Mutating an antibody Fv against a bacterial RNA-binding protein

The starting design is an antibody Fv: VH: EVQLVESGGGLVKPGGSLRLSCAASGFTFSNYFMHWVRQTPEKRLEWVATIQPSRFRSYFPDSVKGRFTISRDNAKNSLYLQMNSLRAEDTAVYYCARAPNGISVSSFEQMGVWGQGTTVTVSS VL: DIVMTQTPLSLSVTPGQPASISCKSSQRLEAYGLVTYLNWYLQKPGQSPQLLIYYASRRFSGVPDRFSGSGSGTDFTLKISRVEAEDVGVYYCMQGPERTLTFGGGTKVEIK

Its target is a bacterial RNA-binding protein, or possibly one domain of it: MTQDQTPARPAPADVIDLQDYLKLAGLVDTGGEAKYLIQSGEVRLNGEVETRRRKKIQRGDRVKLDGQEHVVDF

The two are predicted to dock like this:
Amino acid sequence: MTQDQTPARPAPADVIDLQDYLKLAGLVDTGGEAKYLIQSGEVRLNGEVETRRRKKIQRGDRVKLDGQEHVVDF
Amino acid sequence: EVQLVESGGGLVKPGGSLRLSCAASGFTFSNYFMHWVRQTPEKRLEWVATIQPSRFRSYFPDSVKGRFTISRDNAKNSLYLQMNSLRAEDTAVYYCARAPNGISVSSFEQMGVWGQGTTVTVSS
Amino acid sequence: DIVMTQTPLSLSVTPGQPASISCKSSQRLEAYGLVTYLNWYLQKPGQSPQLLIYYASRRFSGVPDRFSGSGSGTDFTLKISRVEAEDVGVYYCMQGPERTLTFGGGTKVEIK
């Protein structure tokens, strides 16, 4: 009951995996697509290529795909 | 200043076609998800189409899937909606919309900037 | 398909008094225990819709803090702590999980 969407909810609910972020952001449709793009080196996180699909993403991180940078705002 | 300006609306008979355009300015168009949303005469808002910034995919509700196509020309800062096999229930004001504020927000569900709309009337 | 039900259909408010609008979804709107796919829009008379609230409770840039969103699961609320004349218009909730966007039917707010 105390686990609703109130602002007081603590971390670690403030982070998700990079692969889940790509799905959340609408940049991919499936986990398999996310896995492929990340592991093939197509995704940059905060300026560096990131190949770990379970890398944790938090608000303020910068994710780059297809030459376009997206700032995480959840 | 960020602007979206729709055009191409008009009166068309059932079964006809129209192509809507949305001219974007004041931001880096290629970074943003773009949407079409329509407002019926009864004032209901209905999502019509979404297109990814990098041209990967487009998305539609079942009500227009197969009849409508969304496209973009990132070099011309332009968004398009091709509407075929039009029906009376497609009568609406059509808006184009962009994700919120000047940092590309990756959630495709957010519509932070809207145009003024263009009117489509489908009537015998 | 996810159905979004708004109540009330219309609301007449004395200026300076609070207002509350309910939006209920037919399915839970949460993803990853973090993100709730629920937005609120206002359409003022003669204008296009404008985004007020995203992720159920986040105010969009420039939205006054008298607007607040809350709720979880299937039940969501938009509150206006003190209604002003400029707040007149139709309010819509919208959901977006699974790449299908659905608006509620709208709630008309007017000053009495």
């Amino acid at each position: 009951m105390t686990q609703d969407q109130t602002p007081a909810r603590p971390a670690p609910a403030d982070v998700i995996d990079l692969q889940d972020y790509l799905k959340l952001a609408g940049l991919v449709d499936t986990g398999g697509e996310a896995k492929y793009l990340i592991q093939s080196g197509e995704v940059r996180l905060n300026g560096e290529v990131e190949t770990r699909r379970r890398k944790k993403i938090q608000r303020g991180d910068r994710v780059k795909l297809d030459g376009q940078e997206h700032v995480v705002d959840f | 200043e960020v602007q979206l300006v729709e055009s191409g609306g008009g009166l068309v008979k059932p079964g006809g076609s129209l192509r809507l355009s949305c001219a974007a300015s004041g931001f880096t168009f290629s970074n943003y998800f773009m949407h079409w949303v329509r407002q019926t005469p009864e004032k209901r808002l209905e999502w019509v189409a979404t297109i990814q910034p990098s041209r990967f995919r487009s998305y539609f509700p079942d009500s227009v899937k197969g009849r409508f196509t969304i496209s973009r020309d990132n070099a011309k800062n332009s968004l398009y909606l091709q509407m075929n096999s039009l029906r009376a229930e497609d009568t609406a004001v059509y808006y184009c919309a962009r994700a919120p504020n000047g940092i590309s927000v990756s959630s495709f569900e957010q519509m932070g900037v809207w145009g003024q709309g263009t009117t489509v009337t489908v009537s015998s | 398909d996810i159905v979004m039900t708004q109540t009330p259909l219309s609301l007449s408010v004395t200026p300076g008094q609070p207002a509350s609008i309910s939006c209920k979804s037919s399915q839970r709107l949460e993803a990853y225990g973090l993100v709730t796919y629920l937005n609120w829009y206002l359409q003022k008379p003669g204008q296009s819709p404008q985004l007020l609230i995203y992720y159920a409770s986040r105010r969009f840039s420039g939205v006054p803090d008298r607007f607040s969103g809350s709720g979880s699961g299937t039940d969501f609320t938009l509150k206006i702590s003190r209604v002003e004349a400029e707040d007149v218009g139709v309010y819509y909730c919208m959901q977006g999980p699974e790449r299908t966007l659905t608006f509620g039917g709208g709630t008309k707010v007017e000053i009495k």

Numbering is sequential along each chain. The structures are computed, and every binding effect is a prediction rather than a measurement.

Light-chain Tyr32, Val35 and Tyr37 gather around target Leu24, while light-chain Leu34, Val35 and Tyr55 rest against target Phe74. Heavy-chain Arg57 and Tyr59 and light-chain Arg99 converge on target Asp29. Heavy-chain Phe33 and Gln52 meet the same target loop at Gly26.

Against the starting design, arginine in place of heavy-chain Pro100 is predicted to leave binding about the same. The proline, in CDR-H3, has no lasting target contact, whereas arginine forms a salt bridge with target Asp73. Its loop gains other contacts too, but heavy-chain Phe33 leaves target Leu27. The starting design remains the incumbent, the best so far.

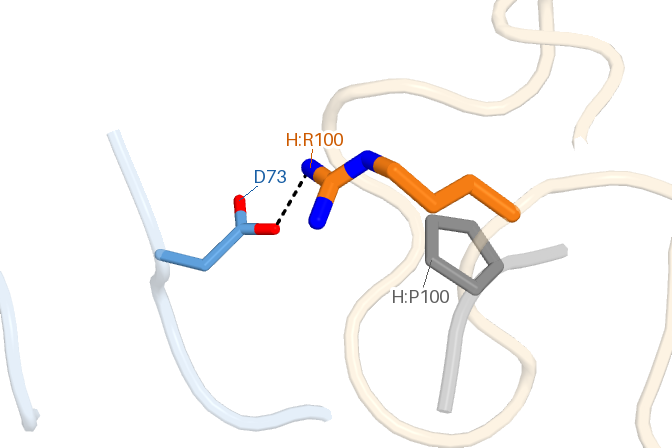
Arginine in place of heavy-chain Pro100 near target Asp73, with the old side chain gray, the new one orange and the target blue. Each close-up shows one of several predicted models, with close polar atoms joined by dashes; only those that persist from model to model count as bonds in the text.

The model suggests that glutamine in place of light-chain Glu98 does not appreciably change binding. Neither side chain engages the target, which may be why removing the charge matters little, despite added contacts in CDR-H3.

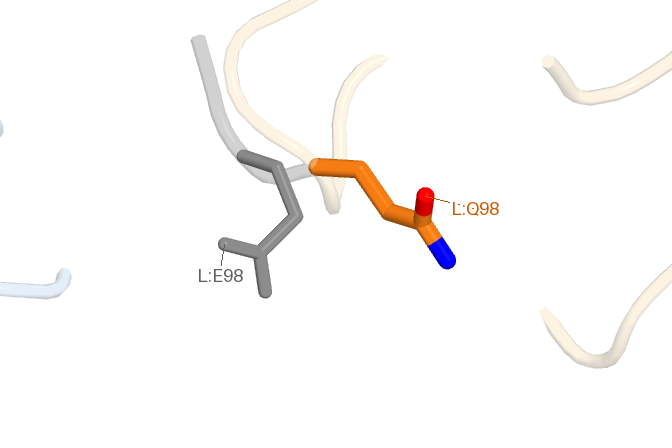
Glutamine in place of light-chain Glu98, with no target residue nearby.

Valine, histidine and leucine in place of heavy-chain Ser30, Ser104 and Phe108, with phenylalanine in place of light-chain Tyr32, are predicted to be roughly neutral. Position 30 bonds to target Gln68 through its backbone, which valine preserves. The histidine gains packing against target Val71 and the new phenylalanine against target Lys23, while the leucine loses a glancing touch on target Ala25.

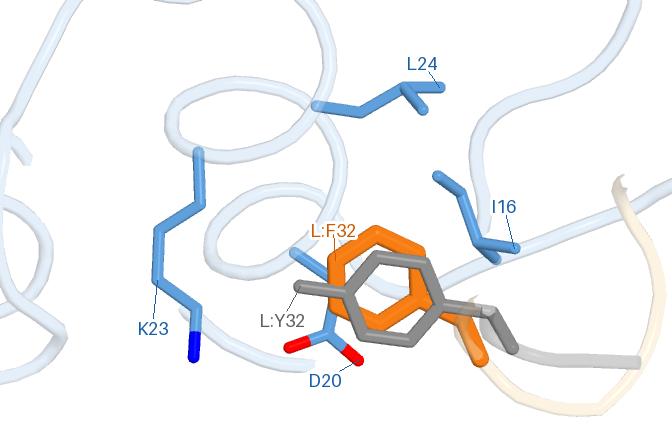
Phenylalanine in place of light-chain Tyr32, beside target Asp20, Lys23 and Leu24.

Methionine and tyrosine in place of heavy-chain Ser54 and Phe108, with isoleucine and leucine in place of light-chain Leu34 and Pro97, are predicted to make a better binder than the incumbent. The methionine trades a hydrogen bond to target Asp66 for packing against target Gln68. The tyrosine settles onto target Ala25 and Gly26, and the isoleucine shifts from target Ala13 to Ile16 while keeping Asp14 and Phe74. The new leucine has no stable contact. Closer packing plausibly explains the gain, though no mutation is isolated. All four carry forward.

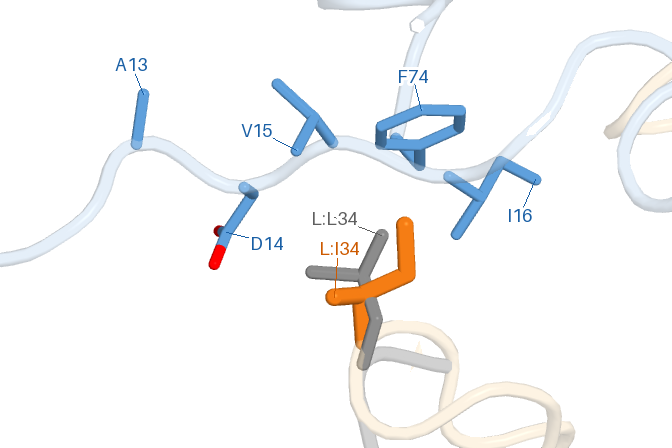
Isoleucine in place of light-chain Leu34, among target Ala13, Asp14, Ile16 and Phe74.

The modeled complex suggests that isoleucine in place of heavy-chain Phe33, with leucine and tryptophan in place of light-chain Tyr32 and Tyr37, loosens binding. The isoleucine loses the ring's contact with target Gly26. Both light-chain newcomers touch target Leu24, but light-chain Val35 no longer does, perhaps crowded out by the tryptophan.

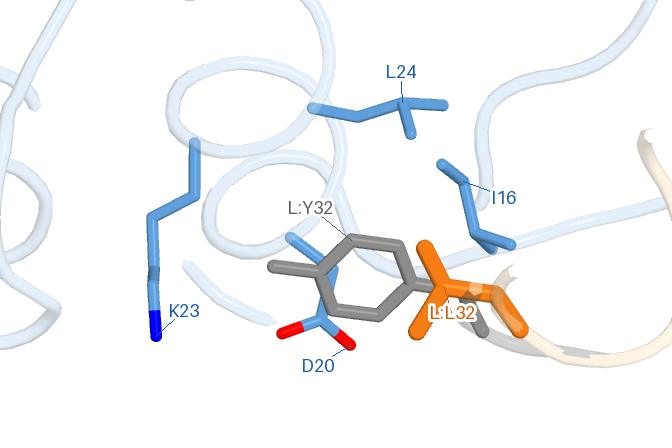
Leucine in place of light-chain Tyr32, beside target Ile16, Asp20 and Leu24.

Valine in place of heavy-chain Met54, with histidine and glycine in place of light-chain Tyr32 and Arg99, hurts predicted binding severely. This mutant cannot be placed reliably on the target. In the incumbent, the arginine pairs with target Asp29 and hydrogen-bonds to the target backbone at Lys23 and Val28. Glycine has no side chain for either job, making it a likely contributor.

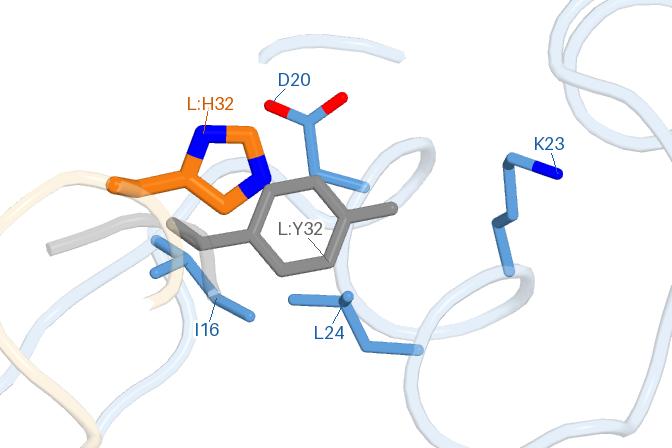
Histidine in place of light-chain Tyr32, near target Asp20 and Leu24.

Against the present incumbent, arginine in place of heavy-chain Pro100 is predicted to give a poorer binder. The salt bridge to target Asp73 forms again, but light-chain Arg99 loses its bond to the backbone of target Lys23. The same mutation was neutral earlier, so its effect appears to depend on the surrounding sequence.

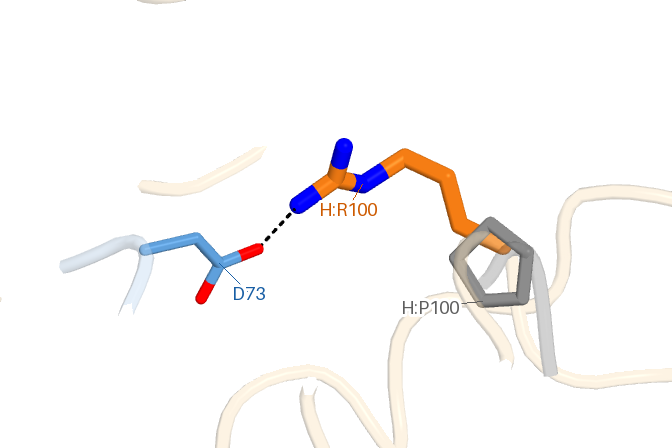
Arginine in place of heavy-chain Pro100, beside target Asp73.

The model suggests that glutamine, leucine and valine in place of heavy-chain Asn31, Tyr32 and Ser106, with isoleucine in place of light-chain Arg58, loosen binding. The glutamine still reaches target Gln68, although heavy-chain Ser30 lets go of it, and the leucine stays off the target. The serine's hydrogen bond to target Asp73 disappears, as do the arginine's to the target backbone at Asp73 and Phe74. Nonpolar side chains cannot supply these bonds, which may explain the decline.

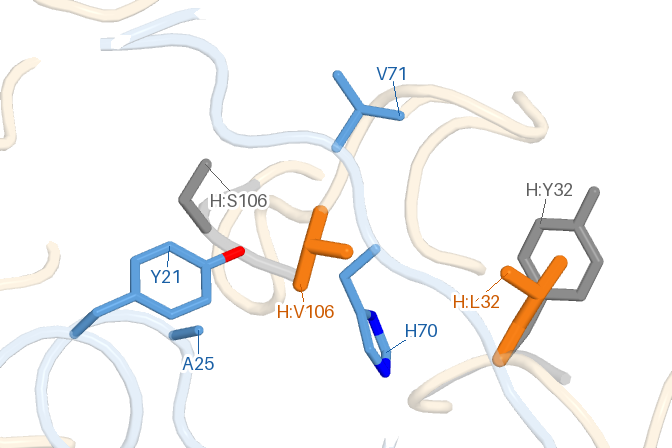
Valine and leucine in place of heavy-chain Ser106 and Tyr32, with target Tyr21, Ala25, His70 and Val71 and the old binder overlaid on the new pose.

Lysine, valine and tyrosine in place of heavy-chain Tyr59, Ile103 and Ser104, with arginine in place of light-chain Tyr55, are computed to be about neutral. The lysine gives up target Asp29, and the arginine only grazes target Asp73 and Phe74. However, the valine keeps the backbone pairing with target Val71, and the new tyrosine lies across target Val71 and Asp73, possibly offsetting those losses.

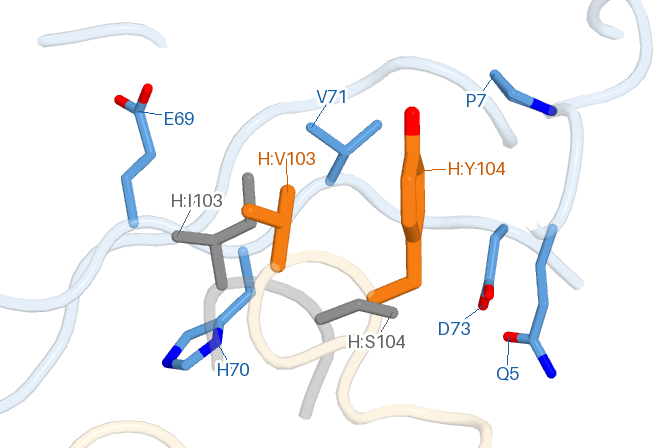
Valine and tyrosine in place of heavy-chain Ile103 and Ser104, near target His70, Val71 and Asp73.

Threonine and phenylalanine in place of heavy-chain Ile103 and Tyr108, with isoleucine and valine in place of light-chain Val35 and Arg99, are predicted to leave a far poorer binder. No dependable arrangement emerges, so only the old contacts offer clues. Valine cannot reproduce the arginine's salt bridge to target Asp29, and the other mutations may disturb packing at target Val71, Ala25 and Leu24.

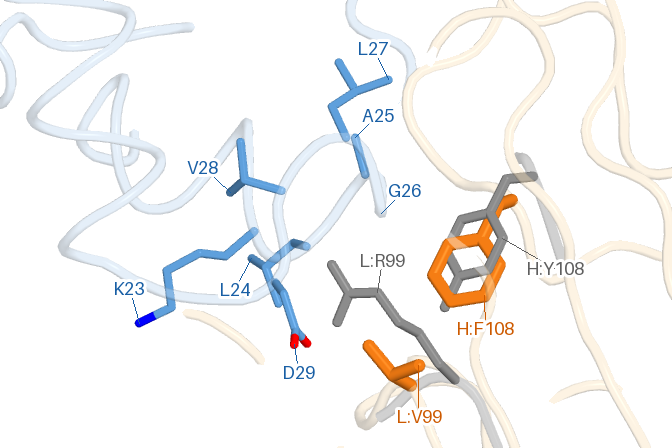
Valine in place of light-chain Arg99 and phenylalanine in place of heavy-chain Tyr108, along target Lys23 through Asp29.

Modeling suggests that asparagine in place of heavy-chain Ser107, with asparagine and serine in place of light-chain Ile34 and Arg99, greatly loosens binding. The mutant's placement is again uncertain. Serine can hydrogen-bond but lacks arginine's reach and charge, and asparagine seems ill suited to the isoleucine's hydrophobic partners, target Ile16 and Phe74.

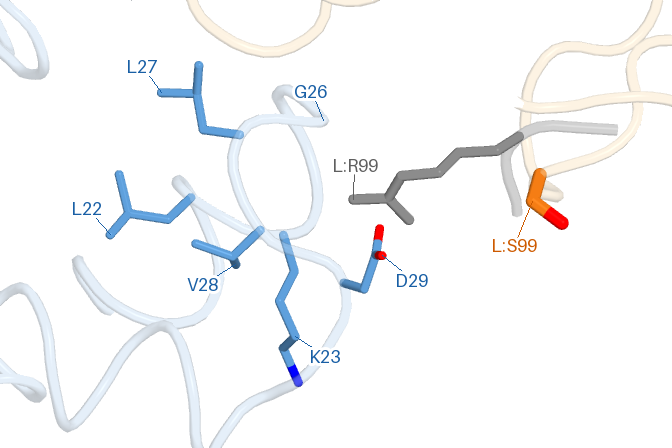
Serine in place of light-chain Arg99, overlaid on the earlier pose near target Lys23, Val28 and Asp29.

Threonine and phenylalanine in place of heavy-chain Arg55 and Tyr108, with tyrosine and glutamine in place of light-chain Val35 and Tyr55, sharply hurt predicted binding. The complex is too uncertain to read. The incumbent's arginine forms salt bridges with target Glu42 and Asp66 and leans on target Leu37. Losing these may be costly, as may forcing a tyrosine into the valine's space by target Leu24 and Phe74.

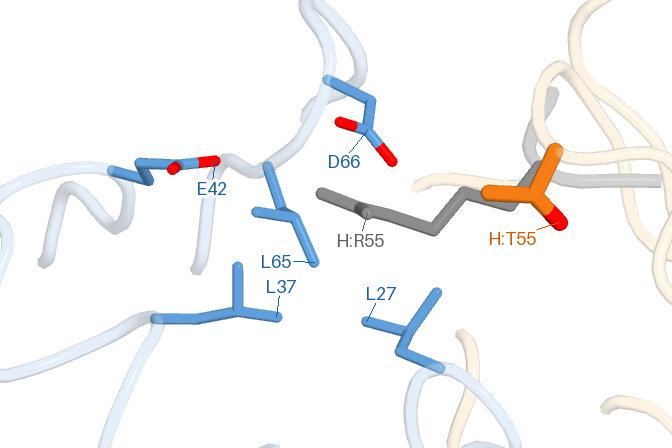
Threonine in place of heavy-chain Arg55, overlaid on the earlier pose near target Leu37, Glu42 and Asp66.

Against the incumbent, phenylalanine in place of light-chain Tyr32 is predicted to leave binding essentially unchanged. The ring still lies on the target helix at Asp20 and Leu24 and adds Lys23, so the hydroxyl appears dispensable.

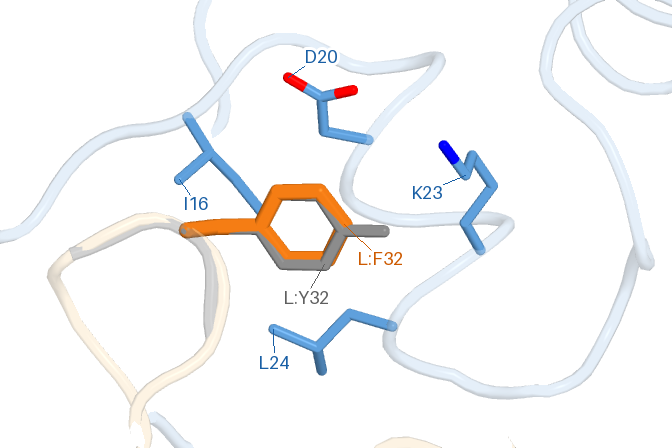
Phenylalanine in place of light-chain Tyr32, with target Ile16, Asp20, Lys23 and Leu24.

The model suggests that serine, histidine and alanine in place of heavy-chain Phe56, Glu109 and Gly112 loosen binding. None of these positions holds the target before or after. Elsewhere, heavy-chain Arg55 and Tyr59 lose packing against target Leu37 and Asp29, respectively, and light-chain Arg58 loses its bond to the backbone of target Asp73. An indirect effect on loop shape is plausible.

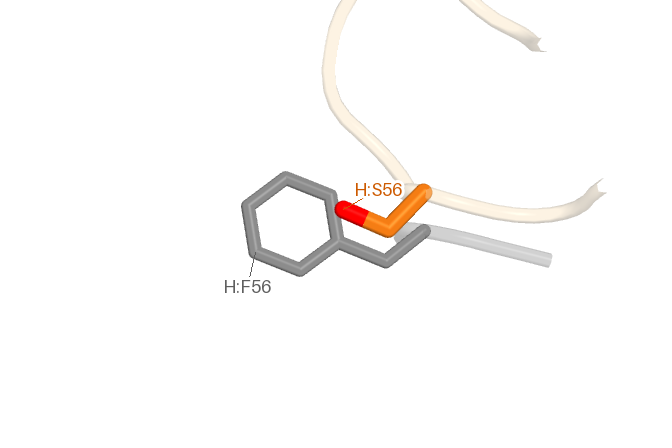
Serine in place of heavy-chain Phe56, with no target residue close enough to draw.

Leucine in place of heavy-chain Val105 is predicted to be roughly neutral for binding. Both side chains nestle against target Ala25, Leu27 and His70, so this site seems to accept the extra carbon without rewarding it.

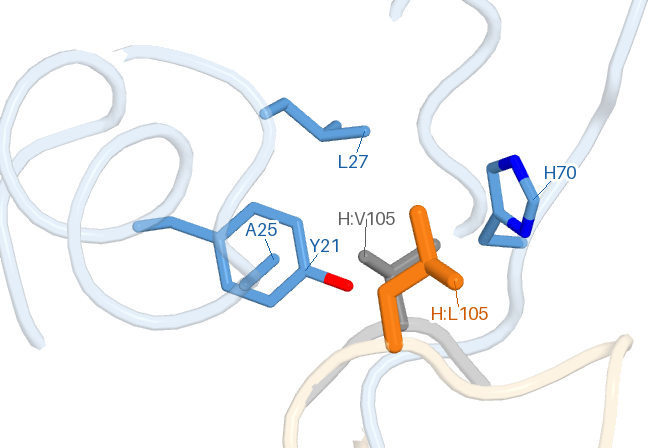
Leucine in place of heavy-chain Val105, among target Tyr21, Ala25, Leu27 and His70.

Against the incumbent, leucine in place of light-chain Tyr37 is predicted to make a better binder. The tyrosine hydrogen-bonds to the backbone of target Leu24, whereas leucine packs against that residue. A compact hydrophobic side chain may fit better here, even though heavy-chain Ser104 loses its hydrogen bond to target Asp73. This mutant becomes the incumbent.

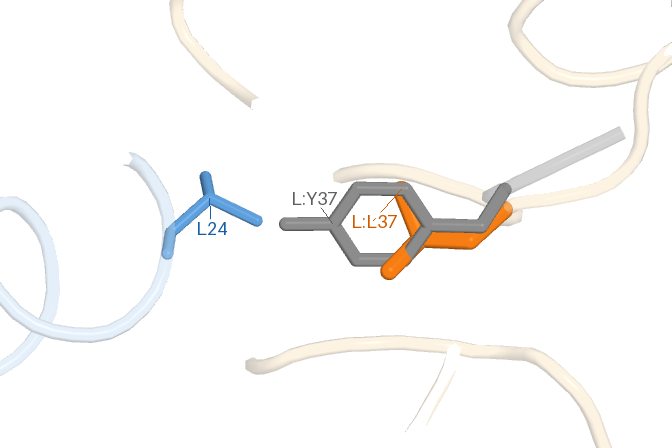
Leucine in place of light-chain Tyr37, beside target Leu24.

The modeled complex suggests that phenylalanine in place of heavy-chain Tyr59, with valine, histidine and lysine in place of light-chain Tyr32, Tyr55 and Arg58, greatly loosens binding. Lacking a hydroxyl, the phenylalanine only brushes target Asp29. The valine reaches target Ile16 but loses Lys23 and Leu24. The histidine releases target Asp73 and Phe74, and the lysine keeps a bond only to the latter's backbone. Weakening several patches together probably explains the size of the drop.

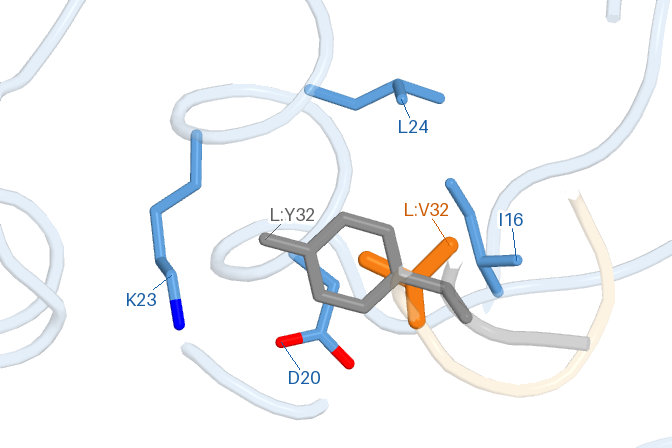
Valine in place of light-chain Tyr32, near target Ile16, Asp20, Lys23 and Leu24.

Arginine, threonine and glutamate in place of heavy-chain Pro100, Glu109 and Gln110 help predicted binding. The arginine again pairs with target Asp73, and the other two make no lasting target contact. Light-chain Arg99 loses its bond to target Lys23, just as when the arginine alone fared worse, so these contacts do not explain the gain. The relocated negative charge or the inherited light-chain Leu37 may matter. All three mutations are kept.

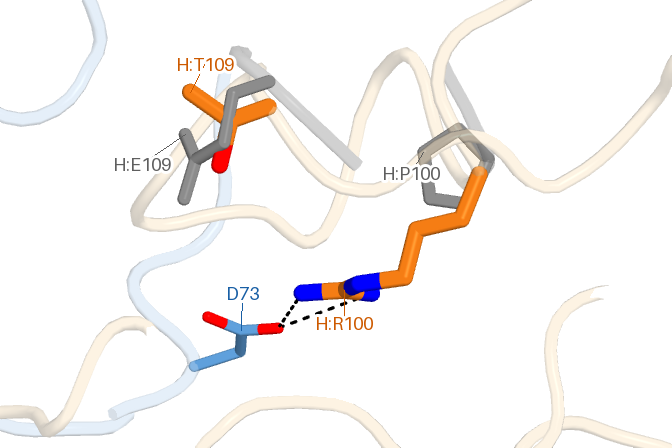
Arginine and threonine in place of heavy-chain Pro100 and Glu109, with target Asp73.

This mutant is the best overall, with a confidently modeled interface and far better predicted binding than the start. It carries heavy-chain Met54, Arg100, Tyr108, Thr109 and Glu110, and light-chain Ile34, Leu37 and Leu97.

Final sequence: VH: EVQLVESGGGLVKPGGSLRLSCAASGFTFSNYFMHWVRQTPEKRLEWVATIQPMRFRSYFPDSVKGRFTISRDNAKNSLYLQMNSLRAEDTAVYYCARARNGISVSSYTEMGVWGQGTTVTVSS VL: DIVMTQTPLSLSVTPGQPASISCKSSQRLEAYGIVTLLNWYLQKPGQSPQLLIYYASRRFSGVPDRFSGSGSGTDFTLKISRVEAEDVGVYYCMQGLERTLTFGGGTKVEIK

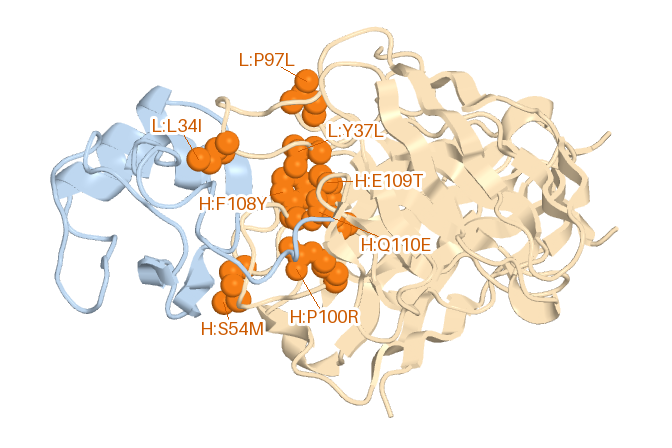
The final complex, with the target pale blue, the binder pale orange and side chains that differ from the start as orange spheres.

The predictions favor long, positively charged side chains facing the target's acids: light-chain Arg99 and heavy-chain Arg57 at target Asp29, and heavy-chain Arg55 at target Glu42 and Asp66. Every mutant lacking light-chain Arg99 fares far worse, though each carries other mutations too. Around target Ile16, Leu24 and Phe74, the models favor aliphatic residues at light-chain positions 34, 35 and 37, with tyrosine or phenylalanine at 32. Aromatic rings at heavy-chain positions 33 and 108 cover target Gly26. CDR-H3 pairs its backbone with target Val71, while heavy-chain Ser106 and light-chain Arg58 supply hydrogen bonds around target Asp73.

The predictions argue against removing those arginines, making the hydrogen-bond donors nonpolar, or adding bulky rings at light-chain positions 35 and 37, although that evidence comes from combined mutations. They also caution against counting on a new salt bridge alone: heavy-chain Arg100 always reaches target Asp73, yet accompanies better predicted binding only alongside other changes.